Substitutions in a nanobody designed against purine nucleoside phosphorylase

The target was purine nucleoside phosphorylase from Pseudomonadota: MTDEHRLTHPDWPVPSQVHAIITTRVGGSSRGAFQGLNLASHVGDDPKKVAANRLELERLANLPSQPVWLNQTHSTQVIAADSNIGLLTEHQSGVQKEQQASHHNNSNTALDADASVSSSSNVVCCVLTADCLPILLTNQQGDWVAAIHAGWRGLLNGIIENTLSQYSSSTHELLAWLGPAISQAKFEVGAEVRQMFLSQNASDDVFFKVSGEKYLADLYGIARRKLNQQHVDVYGGDYCTYQQPELFYSYRRDGETGRMASLIWFDRIN

The starting nanobody, numbered sequentially along the chain like the target: QVQLVETGGGLVQPGGSLRLSCTASGFTIKHKMLTWYRQAPGKQRELVAVIYSSGDITNYTDSVRGRFTISRDNTKNMVYLQMNSLKPEDTAVYYCNVNFGDSWGQGTQVTVSS

Folding the sequences together gives this model.
Amino acid sequence: MTDEHRLTHPDWPVPSQVHAIITTRVGGSSRGAFQGLNLASHVGDDPKKVAANRLELERLANLPSQPVWLNQTHSTQVIAADSNIGLLTEHQSGVQKEQQASHHNNSNTALDADASVSSSSNVVCCVLTADCLPILLTNQQGDWVAAIHAGWRGLLNGIIENTLSQYSSSTHELLAWLGPAISQAKFEVGAEVRQMFLSQNASDDVFFKVSGEKYLADLYGIARRKLNQQHVDVYGGDYCTYQQPELFYSYRRDGETGRMASLIWFDRIN
Amino acid sequence: QVQLVETGGGLVQPGGSLRLSCTASGFTIKHKMLTWYRQAPGKQRELVAVIYSSGDITNYTDSVRGRFTISRDNTKNMVYLQMNSLKPEDTAVYYCNVNFGDSWGQGTQVTVSS
């Protein structure tokens, strides 16, 4: 009856053909440490429960296609979701196979990346998180989408910048939604992390609050700065995954736990 | 066009207080991050306070934390900086900014001197 808490929808001024959905932990078939709607296959949960949860997501959200799942490694790698769907399912007849086969992971068809983009309709860009920052992007015309997984390492090393570089027009046209991540109140990092950010931009000191010999880091604030400086309008960022356990998985809070998904696509324009 | 106008600066003794205001025009500040910077003579402009779009989340550099309070009024399109317990090292021209952008006002001078 009250399954309205399974999904949240960004309240941002995007064209009506753009669809963005962020899952909570509510619902689903996972048990124990993964209780709820766990969508990650590599966190130690029962694979049958994860498969059932992914099918439930497709139904609840009326997804136009299977999400392009990523094997996220906290890198700055960005893939074109609309190009790689065909590449993964197509039999390669060339020399590329012998170089790629030795590095193929066992996560089925998931590609190593921490962000994906699409210029094709009905391709679902998707990232999985439990504390790291999911960022959804679209343009004012509603014909380009992206999803970013941004932990502190990806933020530092340029995952936002690399993703924005995939957009062939002015970033003034872009809007971003910051999905649920760990808030500054709970995100403790070492002094070495703070120093790495400050060496790149001294003004980022405002995003670190002293906590004993460590610091509380503001992932939302750092991401907003990076996006705003590229003229992207930024929305969301009002949640804390750690402090809202009824809605969100949090690795920092629980250790072994599930993952939420953040998804974006656009419809074919009639 | 984007315009930012800072007011409220002045001369104050150590330990005193001032309230700065910034009026934004040509755009709405709703949904935008707002900041205060300061620039002392011969130094680089430094960020001292931020307030998020919701108004419930603020951050400060350690040098001003507990003494300065940033706030916003989305209906008046204004951002404020309440400065208490002022010190001579707070002497600077203060600027507001929107979304970490490149548009700057003339700023407002704050001088803390006995």

Nobody measured binding here, and all the structures and outcomes are computed predictions.

The N59Y variant was predicted to leave the nanobody far less able to bind. In the starting design, N59 in CDR2 hydrogen bonded to the target's loop residues Q184 and D218 while resting against V206 on a helix. With tyrosine there, the model could not place the binder reliably. A likely reason is that the long, rigid ring could not fit where the short amide reached its polar partners. The starting sequence remained the working design.

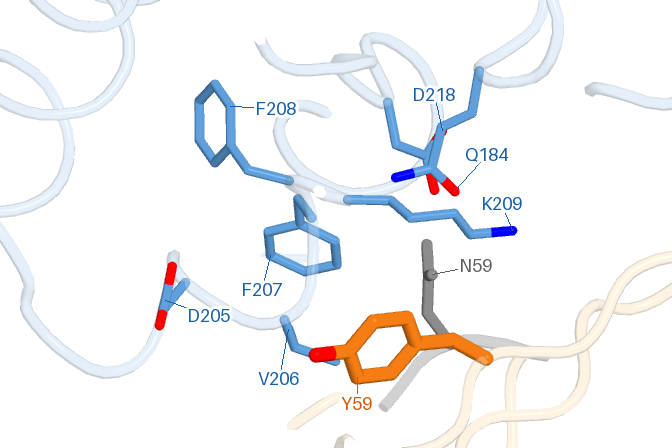
N59Y beside target Q184, V206 and D218, with the old side chain in gray, the new one in orange and target residues in blue. Here and below, any dashes link polar atoms that lie close in one sampled model; only those that persist from model to model count as bonds in the text.

Predicted affinity following G55A stayed about level with the working design. Neither glycine nor alanine at this CDR2 position touched the target consistently. Nearby, the binder's Y52 picked up contact with target F207 and gave up a hydrogen bond to the backbone of target G221, which may have been an even trade. The substitution was not kept.

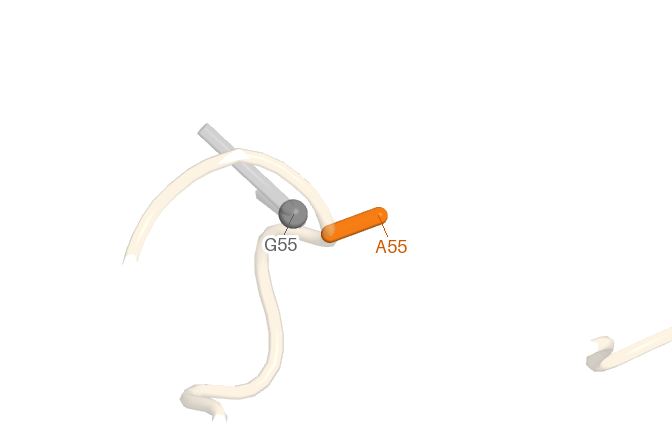
G55A, with no target residue near enough to be drawn.

Swapped into the working design, N99F severely impaired modelled binding. N99 in CDR3 had lain against N228 on a target helix, and the phenylalanine version had no dependable binding pose. Replacing a compact amide with a large nonpolar ring probably crowded that polar patch, so N99 stayed.

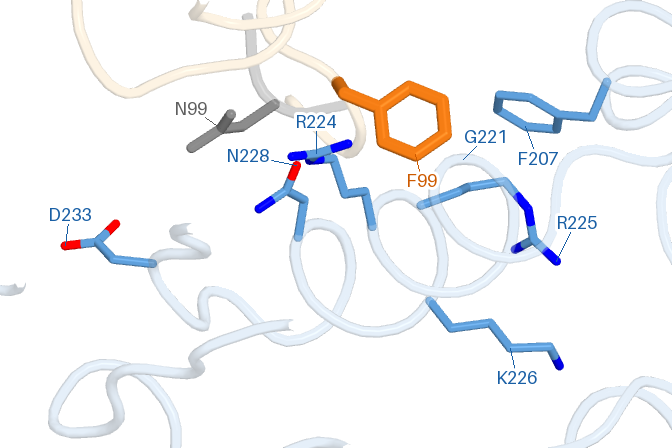
N99F overlaid on the earlier pose, near target R224, R225 and N228.

N59I+F100W sent predicted binding far below that of the working design. The binder's F100, in CDR3, had sat against the target's helical residues F207, R225 and Q229, but the variant could not be docked with any certainty. Isoleucine cannot make the side-chain hydrogen bonds that N59 made, and tryptophan needs more room than phenylalanine. Either could have been responsible, and both were dropped.

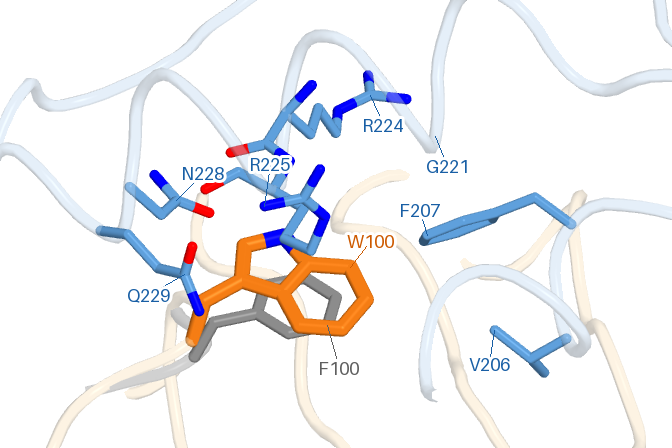
F100W overlaid on the earlier pose, near target F207, R225 and Q229.

Introduced into the working design, G55A+D56G produced a gain in predicted binding. Neither CDR2 position had held a lasting contact before, and afterwards A55 only grazed the target's loop residue D238 while G56 still had no regular partner. The binder's framework residue D62 came to rest on target V210, and Y52 again traded its G221 hydrogen bond for contact with F207.

Since G55A had been neutral by itself, D56G seemed to matter, either alone or together with the alanine. Glycine may have let the loop turn more easily, or removing a negative charge may have helped near the acidic D238, but the contacts did not settle this. The pair became part of the working design.

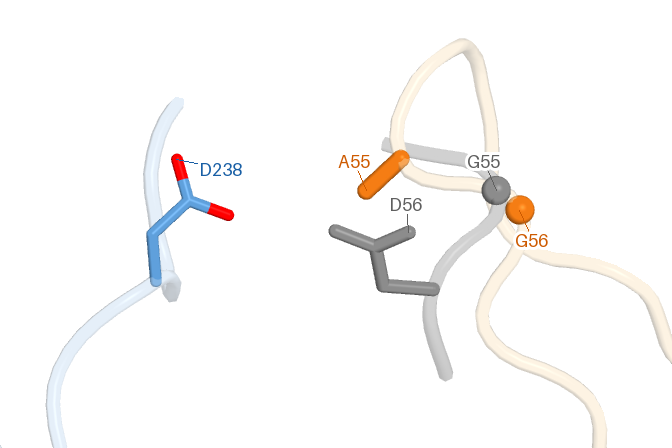
G55A+D56G, with target D238.

Taken alone, the N99Y variant was expected to bind much less tightly than the working design. Where the binder's N99 had packed against target N228, tyrosine only brushed N228 and Q229. The whole binder moved, and its N59 lost contact with target V206. Since both phenylalanine and tyrosine had fared badly here, the trouble was probably the bulk of the ring, which an added hydroxyl did not offset. The variant was set aside.

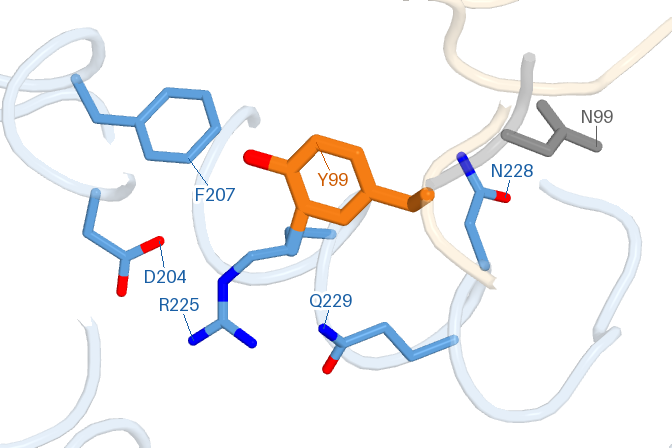
N99Y near target R225, N228 and Q229.

The Y52L+F100L variant was predicted to be far less able to bind than the working design. In CDR2, Y52 had packed against target F207 and D218 and hydrogen bonded to D218, while the binder's F100 lay along target R225 and Q229. With leucine at both positions, no convincing complex emerged. Leucine is hydrophobic too, but it has neither a flat ring face nor a hydroxyl. The loss could not be assigned to one position, and both aromatics were retained.

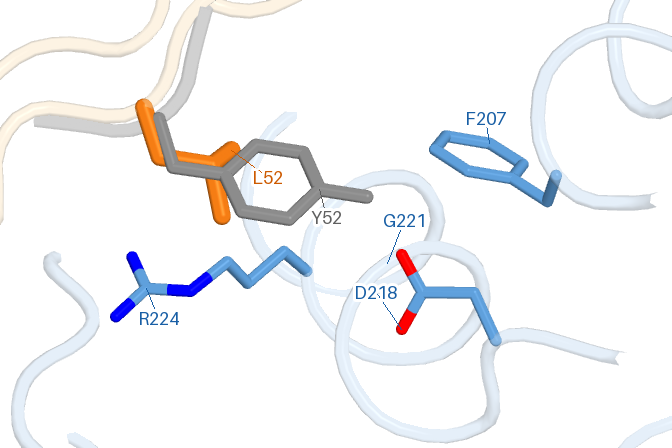
Y52L overlaid on the earlier pose, near target F207, D218, G221 and R224.

Computed affinity following N59Y+F100W fell steeply relative to the working design. The binder's N59 had been hydrogen bonding to target Q184 and the V206 backbone, with F100 against target R225 and Q229, and the variant had no trustworthy pose. N59Y alone had done comparable damage to the starting design, so this said little about tryptophan at position 100. Neither substitution went forward.

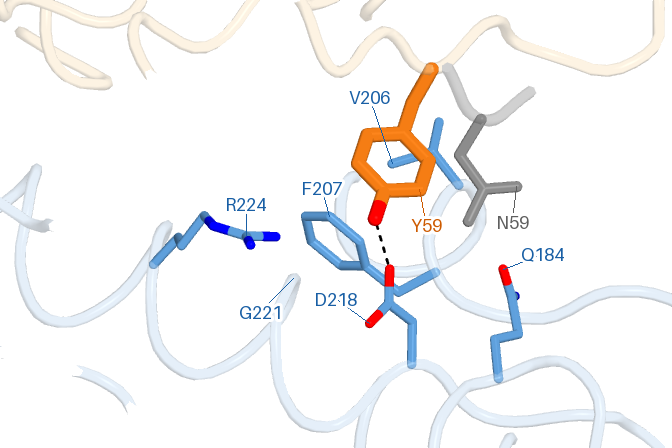
N59Y near target Q184, V206, F207 and D218.

Swapped into the working design, N99F+F100G also badly impaired predicted binding. These CDR3 positions had covered target N228, R225 and Q229, and the model found no settled placement once they were changed. The pair effectively moved the phenyl ring one residue earlier, and emptying position 100 did not rescue a ring at 99. Because N99F was already harmful by itself, the cost of the glycine remained unknown. The working design was unchanged.

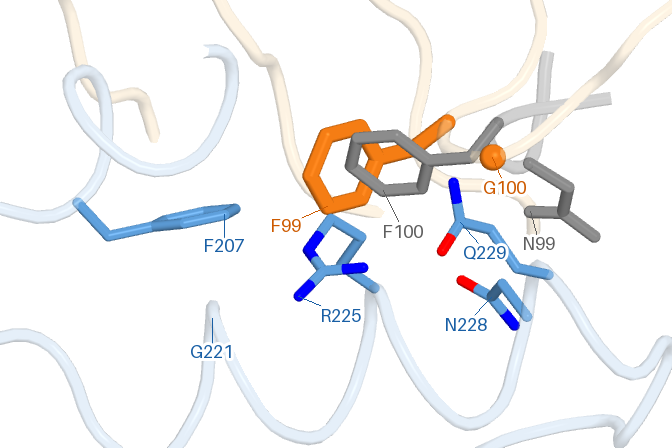
N99F+F100G overlaid on the earlier pose, near target F207, R225, N228 and Q229.

With V50M, predicted binding was roughly flat against the working design. V50 in CDR2 had touched target V206, and the longer methionine reached F207 as well, a reasonable match for that hydrophobic patch. The binder's S53 also gained a hydrogen bond to target D238. However, framework residue L47 lost contact with target S203, and Y52 stopped packing against target F207 and D218. The gains and losses apparently cancelled, and valine was kept.

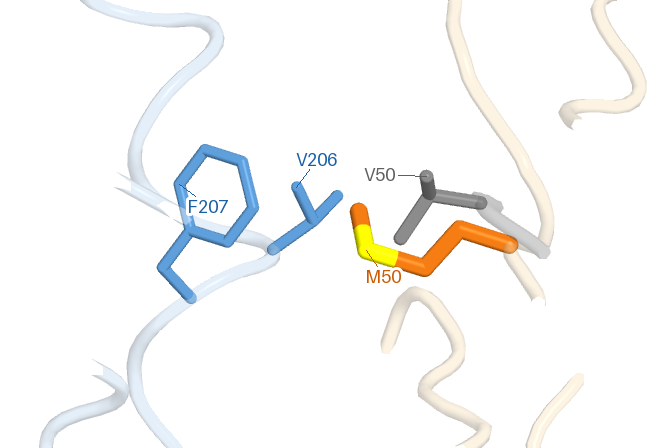
V50M beside target V206 and F207.

Introduced into the working design, Y52S produced a loss in modelled binding. Serine touched target R224 but did not reproduce the tyrosine's packing against F207 and D218 or its hydrogen bond to D218. The binder's M33 gained contact with target N228 and its N59 with F207, though N59 lost its hydrogen bond to the V206 backbone. Serine has a hydroxyl, but presumably it was too short to fill the space or deliver that group to the same spot. Y52 stayed.

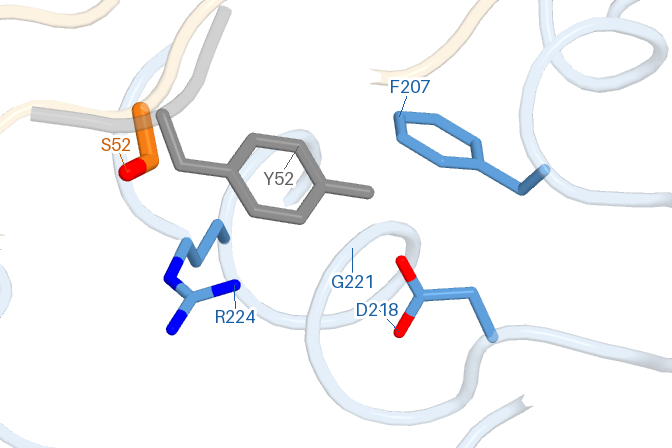
Y52S near target F207, D218, G221 and R224.

On its own, S53Y was expected to bind far more weakly than the working design. S53 in CDR2 had made only glancing contact with target R224, yet tyrosine there left the model unable to position the binder with confidence. A residue that contributes little can still have little room around it, and the ring was probably too large. It was not adopted.

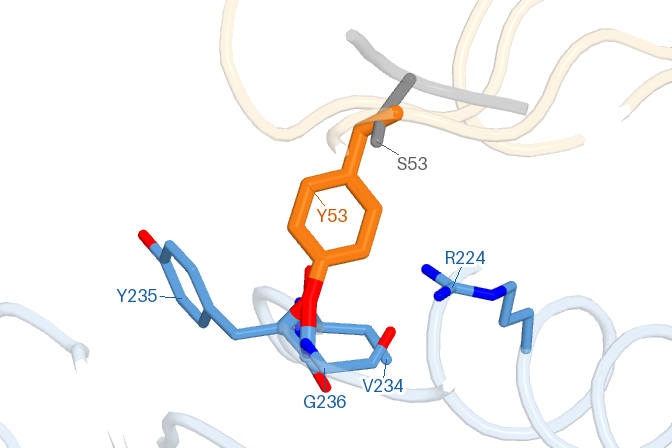
S53Y near target R224, V234, Y235 and G236.

The S53V variant was predicted to leave the nanobody better able to bind than the working design. Valine gave up serine's faint contact with target R224 and made no persistent one of its own, so the benefit seemed indirect. The binder's M33 gained contact with target F207, and the backbone of F100 formed a hydrogen bond to target Q229. Y52 exchanged its contacts with target F207 and D218 for a hydrogen bond to the V234 backbone. A small branched side chain may have adjusted CDR2 without the crowding suspected for tyrosine. S53V was carried into the working design.

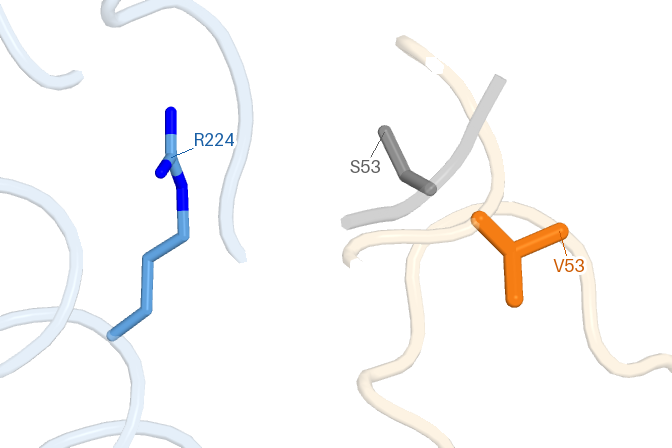
S53V, with target R224.

Predicted affinity following M33D rose above that of the working design. M33 in CDR1 had simply packed against target F207 and R224, whereas aspartate formed a salt bridge with R224 and a hydrogen bond with N228. A short carboxylate suits a helix face that presents an arginine and an amide, which likely explains the gain. The binder's Y52 also recovered its hydrogen bond to target D218 and settled against G221, letting go of the V234 backbone. A salt bridge between binder K32 and target D233 was lost, but M33D came out ahead and was kept.

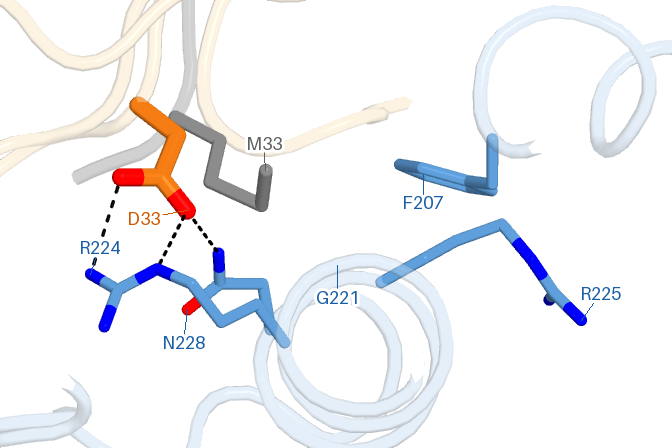
M33D near target F207, R224 and N228.

Swapped into this working design, N59Y sharply impaired predicted binding. The binder's N59 had been hydrogen bonding to target Q184, D218 and the V206 backbone while also packing against V206. With tyrosine, the pose again became too uncertain to interpret. The improvements elsewhere had apparently not made this position any more tolerant of a ring, and asparagine was retained.

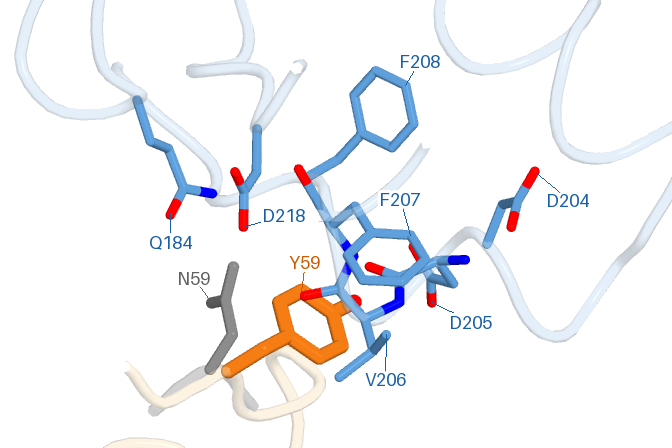
N59Y overlaid on the earlier pose, near target Q184, V206, F207 and D218.

The best design overall carried M33D+S53V+G55A+D56G, had a confidently modelled interface, and was predicted to bind far better than the start: QVQLVETGGGLVQPGGSLRLSCTASGFTIKHKDLTWYRQAPGKQRELVAVIYVSAGITNYTDSVRGRFTISRDNTKNMVYLQMNSLKPEDTAVYYCNVNFGDSWGQGTQVTVSS

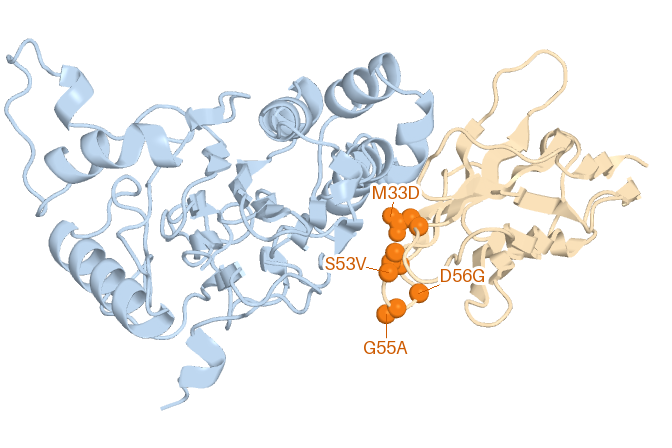
The whole final complex, with the target in pale blue, the binder in pale orange and the side chains that differ from the start as orange spheres.

For this target, the predictions favored an acidic side chain at binder position 33, facing target R224 and N228, and asparagine at 59, bonding to target Q184, D218 and the V206 backbone. They favored tyrosine over serine at 52, where in the best design it packed against target F207, G221 and R224 and hydrogen bonded to D218. In CDR3, the compact N99 suited target N228, and F100 covered target F207, R225 and Q229, although position 100 was never varied alone.

The preferred CDR2 loop had valine at 53 and the alanine and glycine pair at 55 and 56, apparently for indirect reasons, with S54 hydrogen bonding to target D238. The framework residues L47, T61, D62 and R65, none of them varied, completed the interface along target S203, D205, V206, K209 and V210. Above all, the predictions argued against large aromatic side chains at binder positions 53, 59 and 99.